# Reviewing a nanobody against a response regulatory domain

The nanobody covered a largely hydrophobic helical patch and an adjoining loop on a response regulatory domain-containing protein from Sphingobacteriaceae. All structures were predicted, and every binding outcome was inferred from them rather than measured.

Target: MNAQVKVLIADDNELMQTVMKALFSRLLHNPEIVVCANLKDTFSRLQQQSFDFLLLDINMPGGDSDPQSVQEILAIQPQLKICMFTGNDKNLLSHSYLEAGAIAFIQKDHKIPAALEDVLKSAFK

Starting nanobody: QVQLQESGGGLVQAGGSLRLSCAASGGTLSSYDIAWFRQAPGKAREFAAGILRILGITDYEDSVKGRFTISRDNAKNTMYLQMNSLKPEDTAVYYCAATQNFLLNSFRRVSGYDYWGKGTQVTVSS

In silico complex, binder last:
């Protein structure tokens, strides 16, 4: 028996939340999954509960996340593994988020299952 | 290039059921994201139900949830829409649609789909 991975999903899209919850549940053993639909609630939840993995959407209602958001999140939970999640072209954006401390970038396309599997294998060897 | 053909439309009394079929040729349906759209008289074409390639996850417009069931038979290369508890408001031409150029936030939009059937008429009488 080993520790249950605690996952926070920050994304406002209900279909996306459903897809990602299903994928985390297939790829992790009995994960605890929490969803926040905006950046403010994401920060609030991070101050209340520790997590192992954060999937963080860039574009959300009430304010987009940016590389400074990554730095601020890591100030709250320094060991949190942060994966950015975007409908934007990841090739144009990933450098600044990786420099800020994100471990990976996933684009919101049909390759999500393989991309998430690779990230999780790297993050939780 | 995939080609899509709907069948199973017709006239049914309110409260009744119909099963629509969308047969695919020229492509393997499981390699596409697929959906049913409908167009009521004088209205825009709107999303009814769909199946994502990702895990076969189904998605339904609120007005049809619990009454319609979308499914796919990969051996027959055919998508189905089981429509129960039909209402006069369900009267529309029903279209099947498919795409491989999926962006998840376009799943419910007409503009997200590249290939379309010709449609099948469903008429629900009171």
């Amino acid at each position: 028996m080993n520790a249950q991975v605690k996952v926070l999903i920050a994304d406002d899209n209900e279909l996306m939340q459903t897809v990602m919850k299903a994928l985390f549940s297939r790829l992790l053993h009995n994960p605890e999954i929490v969803v926040c639909a905006n950046l403010k609630d994401t920060f609030s939840r991070l101050q209340q509960q520790s997590f192992d993995f954060l999937l963080l959407d860039i574009n959300m209602p009430g304010g987009d996340s940016d590389p400074q958001s990554v730095q601020e999140i890591l100030a709250i939970q320094p060991q949190l593994k942060i994966c950015m999640f975007t409908g934007n072209d990841k090739n144009l954006l990933s450098h600044s988020y990786l420099e800020a401390g994100a471990i990976a970038f996933i684009q919101k396309d049909h390759k999500i299952p393989a991309a998430l599997e690779d990230v999780l294998k790297s993050a939780f060897k | 290039q995939v080609q899509l053909q709907e069948s199973g439309g017709g006239l049914v009394q309110a409260g009744g059921s119909l099963r629509l079929s969308c047969a695919a040729s020229g492509g393997t349906l499981s390699s596409y994201d697929i959906a049913w759209f409908r167009q009521a008289p004088g209205k825009a074409r709107e999303f009814a139900a769909g199946i994502l390639r990702i895990l076969g996850i189904t998605d339904y417009e609120d007005s049809v949830k619990g009454r319609f069931t979308i499914s796919r038979d990969n051996a027959k290369n055919t998508m189905y829409l089981q429509m129960n508890s039909l209402k006069p408001e369900d009267t529309a031409v029903y279209y099947c649609a498919a795409t491989q150029n999926f962006l998840l936030n376009s799943f419910r939009r007409v503009s997200g789909y590249d290939y379309w059937g010709k449609g099948t008429q469903v008429t629900v009488s009171s």

Numbering is sequential along each chain, without an antibody scheme. Initially, the binder's CDR2 lay across target L15, V19, A22, L23 and R26 and reached H110 and P113, while CDR3 met target L15, M16 and H110. Each variant was made from the best binder so far, called the parent.

## 1. Positions 53, 54, 102 and 107

The changes were R to P at position 53, I to P at 54, and F to L at both 102 and 107. R53 and F102 had touched target H110; I54, target V19, L23 and P113; and F107, target L15. Predicted affinity fell sharply, and no reliable pose emerged. The prolines may have distorted CDR2, but the loss of two aromatic rings could also have mattered.

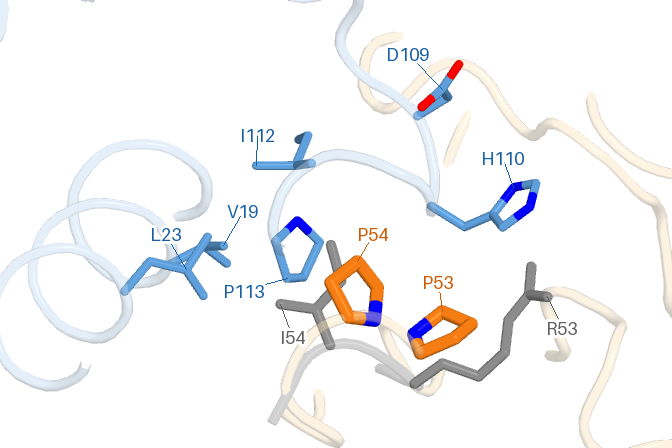
I to P at 54 and R to P at 53 near target V19, L23, H110 and P113, with old side chains gray, new ones orange and target residues blue. In every panel, a dashed line is a polar contact in that particular model; only those that persist from model to model count as bonds in the text.

## 2. Positions 104 and 105

This variant combined L to I at position 104, which rested against target L15 and M16, with N to D at 105, which had no consistent partner. It came out ahead in the prediction and became the parent. I104 kept both contacts, D105 hydrogen-bonded to target N13, and binder F102 reached target M16. Either the new branching or an acid near target K108 may have helped seat CDR3.

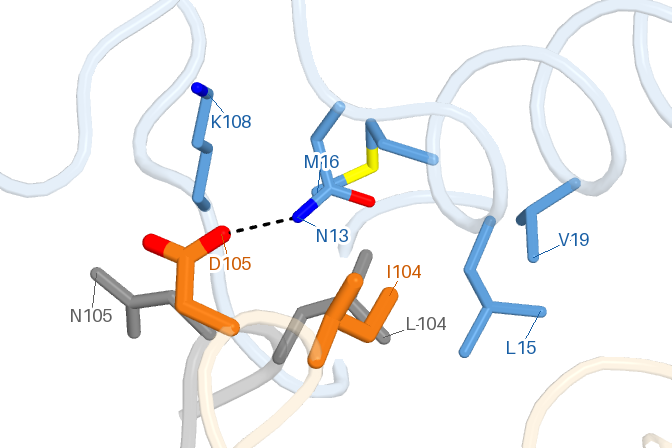
L to I at 104 and N to D at 105, with target N13, L15, M16 and K108.

## 3. Positions 101 and 105

N to L at position 101 accompanied D to A at 105. N101 had grazed target H110, and D105 had hydrogen-bonded to target N13. Predicted affinity fell. L101 found no lasting contact and A105 only brushed N13, so the loss of either polar group could have been responsible.

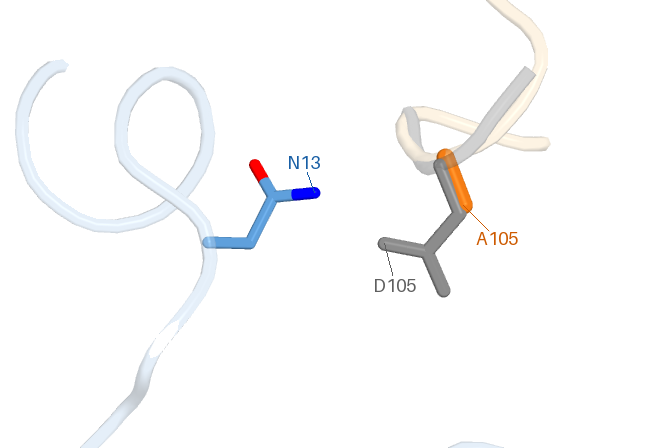
D to A at 105 beside target N13.

## 4. Positions 53 and 57

Next came R to K at position 53 and I to R at 57. R53 had lain against target H110 and hydrogen-bonded to it, while I57 had covered target V19. The variant came out far behind in the prediction and could not be placed with confidence. A charge against hydrophobic V19 was a plausible cause, though lysine may also have substituted poorly for arginine's flat end group.

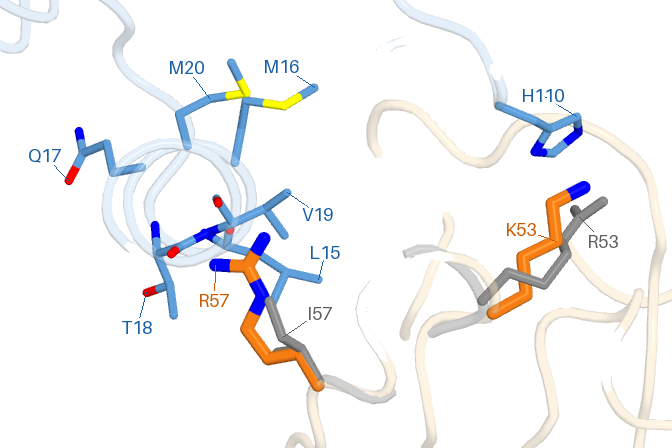
I to R at 57 and R to K at 53, laid onto the parent's pose near target V19 and H110.

## 5. Positions 101 and 105

N to R at position 101 and D to L at 105 replaced the residues that grazed target H110 and hydrogen-bonded to target N13, respectively. The prediction put this variant behind the parent. R101 had no regular partner, and L105 leaned on N13. Nonpolar contact may have been a poor exchange for an acid at this polar edge.

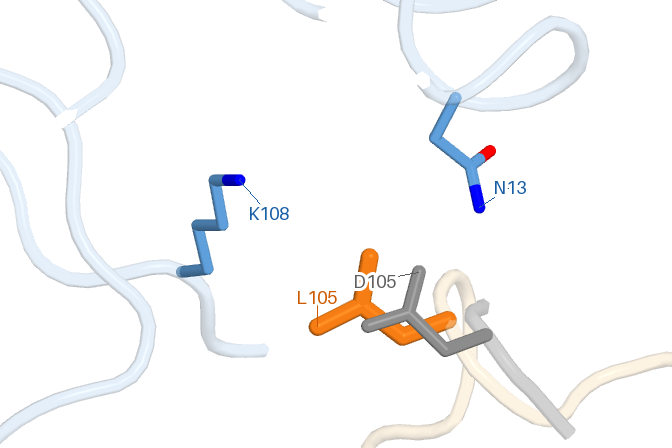
D to L at 105, with target N13 and K108.

## 6. Positions 57 and 102

I to L at position 57 was paired with F to E at 102. I57 had touched target V19, and F102 had nestled among target M16, K108, D109, H110 and I112. Predicted affinity held about level, and the parent stayed.

L57 still met V19, while backbone hydrogen bonds joined E102 to target H110 and binder I104 to target K108. Binder L52 and I104 left target L15, D105 lost its bond to target N13, and binder D62 approached the like-charged target E14. Gains and losses may have cancelled.

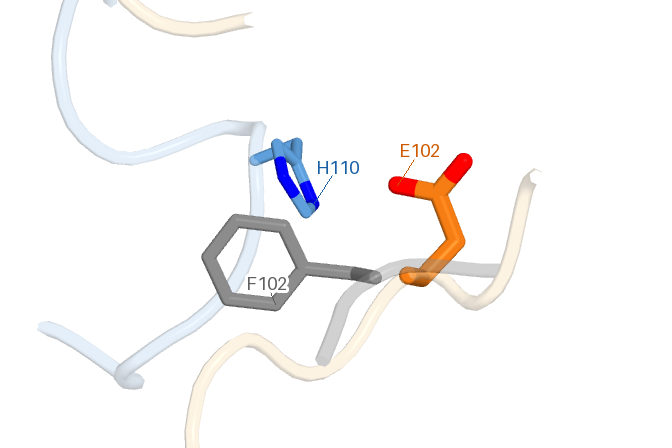
F to E at 102 beside target H110, with the parent laid onto the new pose.

## 7. Positions 57 and 105

The changes were I to V at position 57, over target V19, and D to Y at 105, the hydrogen-bond partner of target N13. Predicted affinity fell. V57 retained V19, while Y105 lay against target N13 and K108 and hydrogen-bonded to target D11 and K108. Those added contacts did not explain the decline; the lost charge or the smaller residue at 57 might.

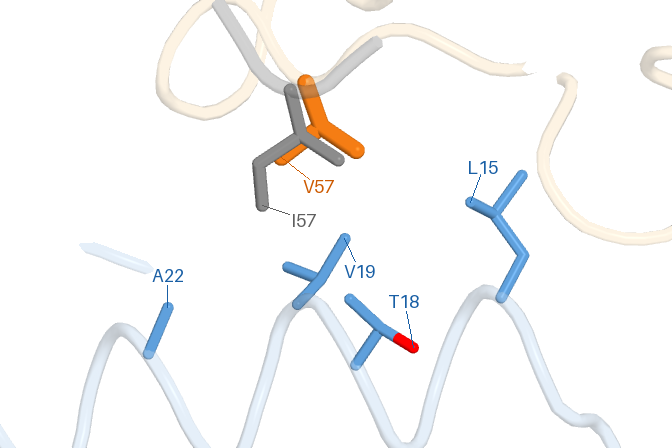
I to V at 57 among target L15, T18, V19 and A22.

## 8. Positions 104 and 105

I to F at position 104 joined D to Y at 105. I104 had contacted target L15 and M16, and D105 had bonded to target N13. This pair came out behind in the prediction. F104 met target M16 and V19, Y105 hydrogen-bonded to target K108, and binder F102 lost its packing against target H110 and I112. The bulkier rings may have displaced CDR3.

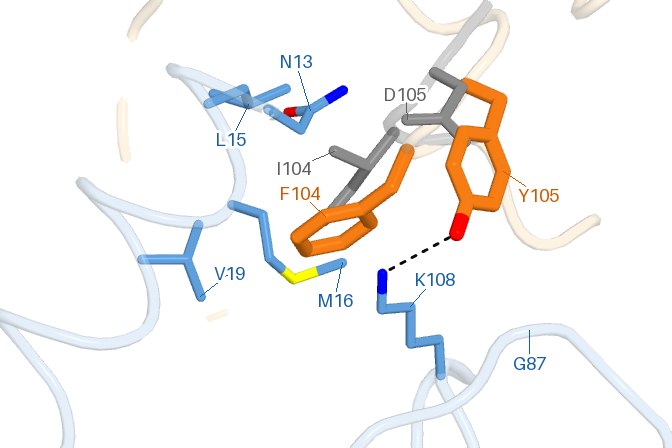
I to F at 104 and D to Y at 105, with target N13, L15, M16, V19 and K108.

## 9. Positions 31 and 113

S to D at position 31 in CDR1 and Y to W at 113 in CDR3 altered residues without persistent target contacts. Predicted affinity rose, and both changes were carried forward. Neither new residue engaged the target, and binder D105 lost its hydrogen bond to target N13. The contacts left the gain unexplained, but suggested that this bond was dispensable.

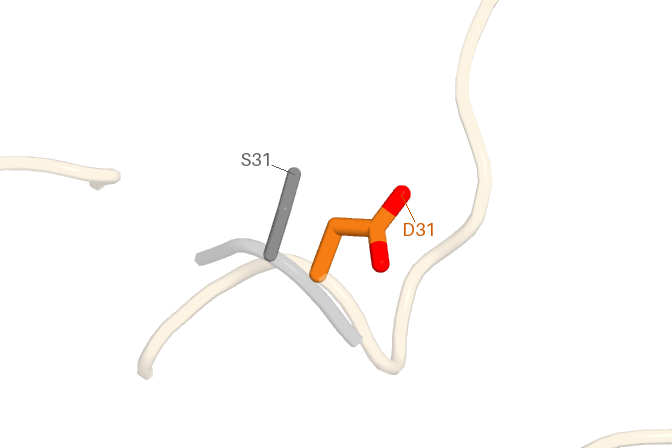
S to D at 31, with no target residue close enough to draw.

## 10. Positions 100 and 103

Q to S at position 100 and L to P at 103 affected CDR3 residues that lacked stable target partners. The variant came out about even in the prediction and was not kept. Both positions remained unengaged. Binder D105 regained its bond to target N13, again suggesting that the bond alone counted for little.

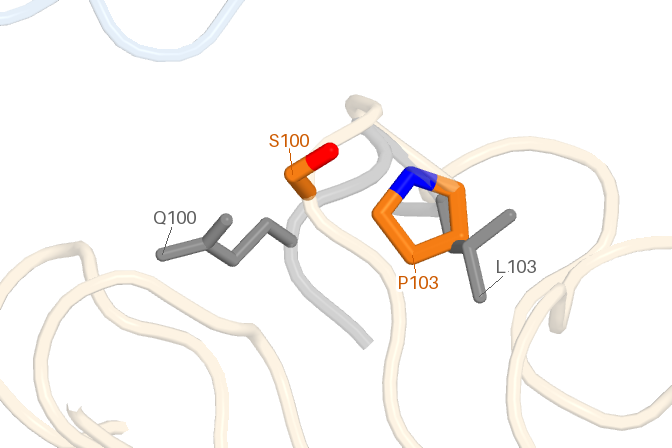
Q to S at 100 and L to P at 103, with no target residue in range.

## 11. Positions 34, 106, 110 and 114

I to M at position 34 in CDR1 came with three CDR3 changes: S to A at 106, V to A at 110 and D to T at 114. None of the old residues had consistently touched the target. The variant came out ahead in the prediction and became the parent. The replacements also stayed off the interface, but binder R53 gained packing against target H110. Better loop support was possible, though no single change could be credited.

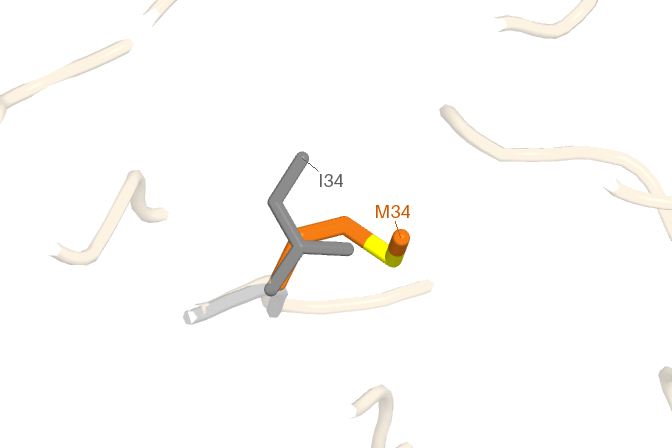
I to M at 34, with no target residue near enough to show.

## 12. Positions 57 and 105

I to T at position 57 was combined with D to L at 105. In this parent, I57 covered target T18 and V19, while D105 only skimmed target N13, M16 and K108. Predicted affinity fell. T57 kept only V19, L105 rested against N13 and K108, and binder R53 lost its packing with target H110. Reduced helix coverage, the missing acid or both may have mattered.

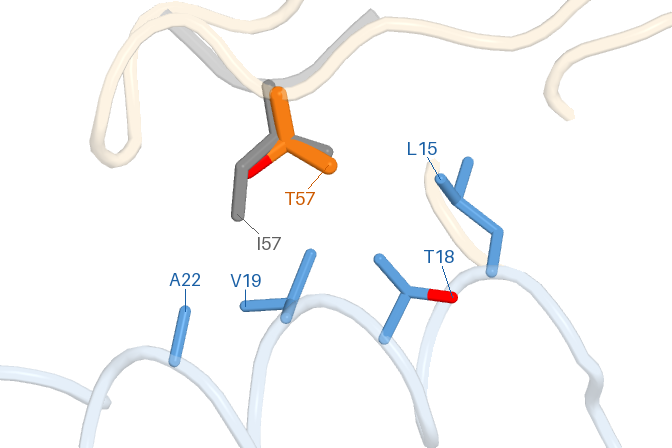
I to T at 57, with target L15, T18, V19 and A22.

## 13. Positions 102 and 105

This variant carried F to N at position 102 and D to E at 105. F102 had touched target M16, K108, D109, H110 and I112, with a backbone hydrogen bond to H110; D105 had brushed target N13, M16 and K108. Predicted affinity was essentially unchanged, so the parent remained.

N102 touched only D109, and binder R53 and Q100 lost their hydrogen bonds to H110. E105 lay against N13 and K108, forming a backbone hydrogen bond with the first and a salt bridge with the second, but approached the acidic target residues D11 and D57. Its new bonds may have offset the lost ring.

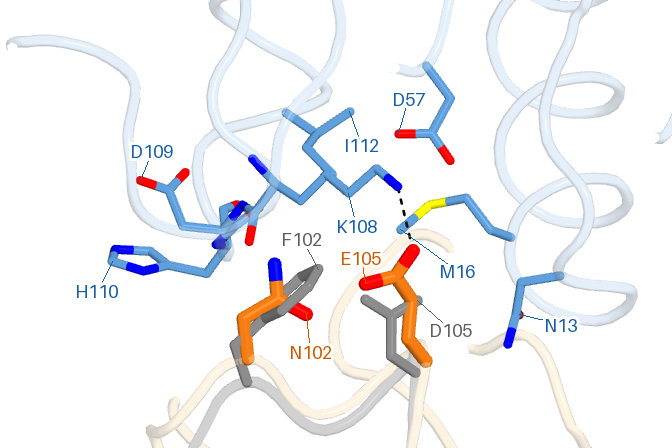
F to N at 102 and D to E at 105, with target N13, D57, K108, D109 and H110.

## 14. Positions 33, 52, 57 and 107

The changes were D to F at position 33, L to F at 52, I to T at 57 and F to L at 107. D33 in CDR1 had grazed target H110, L52 and F107 had touched target L15, and I57 had covered target T18 and V19. Predicted affinity fell steeply, leaving no trustworthy pose. Resizing two partners of L15 may have spoiled the fit, although the four effects were inseparable.

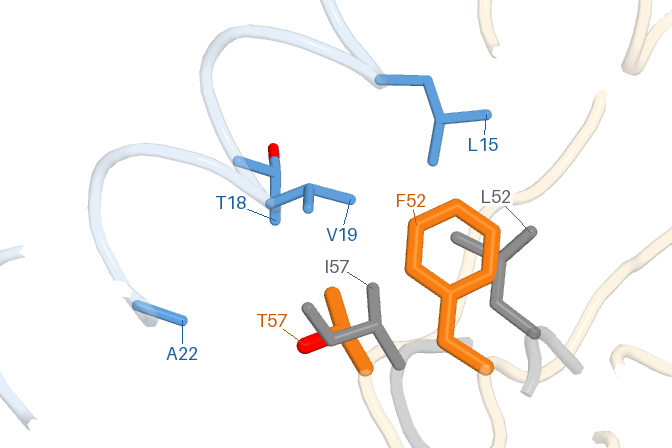
I to T at 57 and L to F at 52 near target L15, T18 and V19.

## 15. Positions 57 and 105

I to N at position 57, over target T18 and V19, accompanied D to Y at 105, in light contact with target N13, M16 and K108. The variant came out far behind in the prediction, without a dependable pose. Y105 had allowed a pose in an earlier parent, which pointed tentatively to the polar N57 facing a hydrophobic surface.

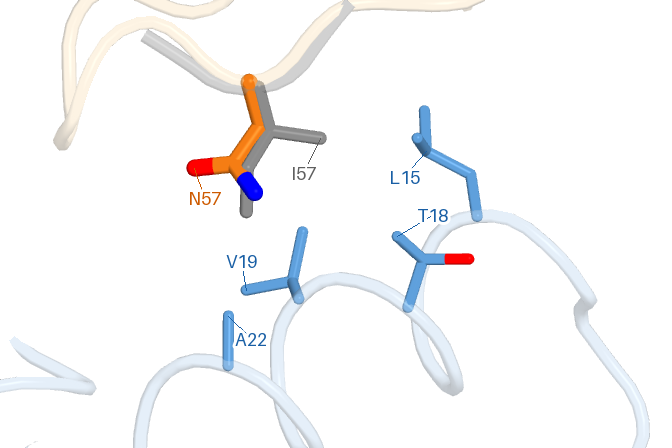
I to N at 57, laid onto the parent's pose beside target T18 and V19.

## The resulting design

Variant 11 was the best overall and came out far ahead of the start in the prediction, with a moderately confident interface. It carried I104 and D105 from variant 2, D31 and W113 from variant 9, and its own M34, A106, A110 and T114.

Final nanobody: QVQLQESGGGLVQAGGSLRLSCAASGGTLSDYDMAWFRQAPGKAREFAAGILRILGITDYEDSVKGRFTISRDNAKNTMYLQMNSLKPEDTAVYYCAATQNFLIDAFRRASGWTYWGKGTQVTVSS

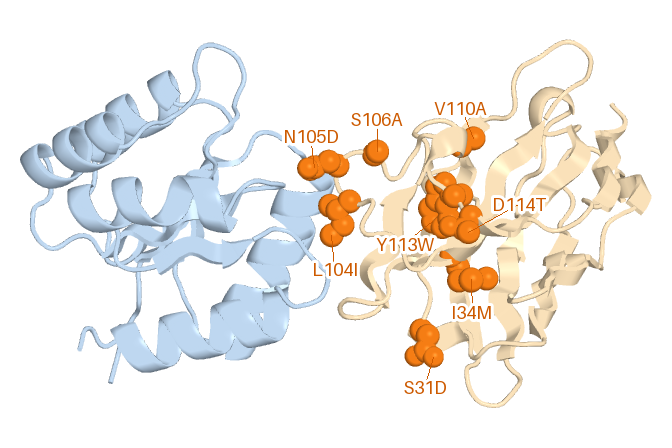
The final complex, with the target pale blue, the binder pale orange and side chains that differ from the start as orange spheres.

## What this target wants from a binder

The predictions favored hydrophobic cover for the helical patch. Binder L52, I104 and F107, joined by D59, surrounded target L15; I54 met target V19 and P113; and L55 met target A22, L23 and R26. Binder position 57 appeared to suit isoleucine or leucine, since smaller, polar or charged replacements all came out behind, though always alongside other changes.

At the target's H110 loop, the favored design used R53, F102 and a backbone hydrogen bond involving Q100. Polar replacements for F102 were tolerated when new bonds appeared. Near target N13 and K108, the predictions favored an acid at binder position 105, and changes outside the interface also raised predicted affinity.

The combined changes argued against prolines at binder positions 53 and 54, resizing the partners of target L15, placing polarity or charge over target V19, and trading the acid at 105 for alanine, leucine or tyrosine.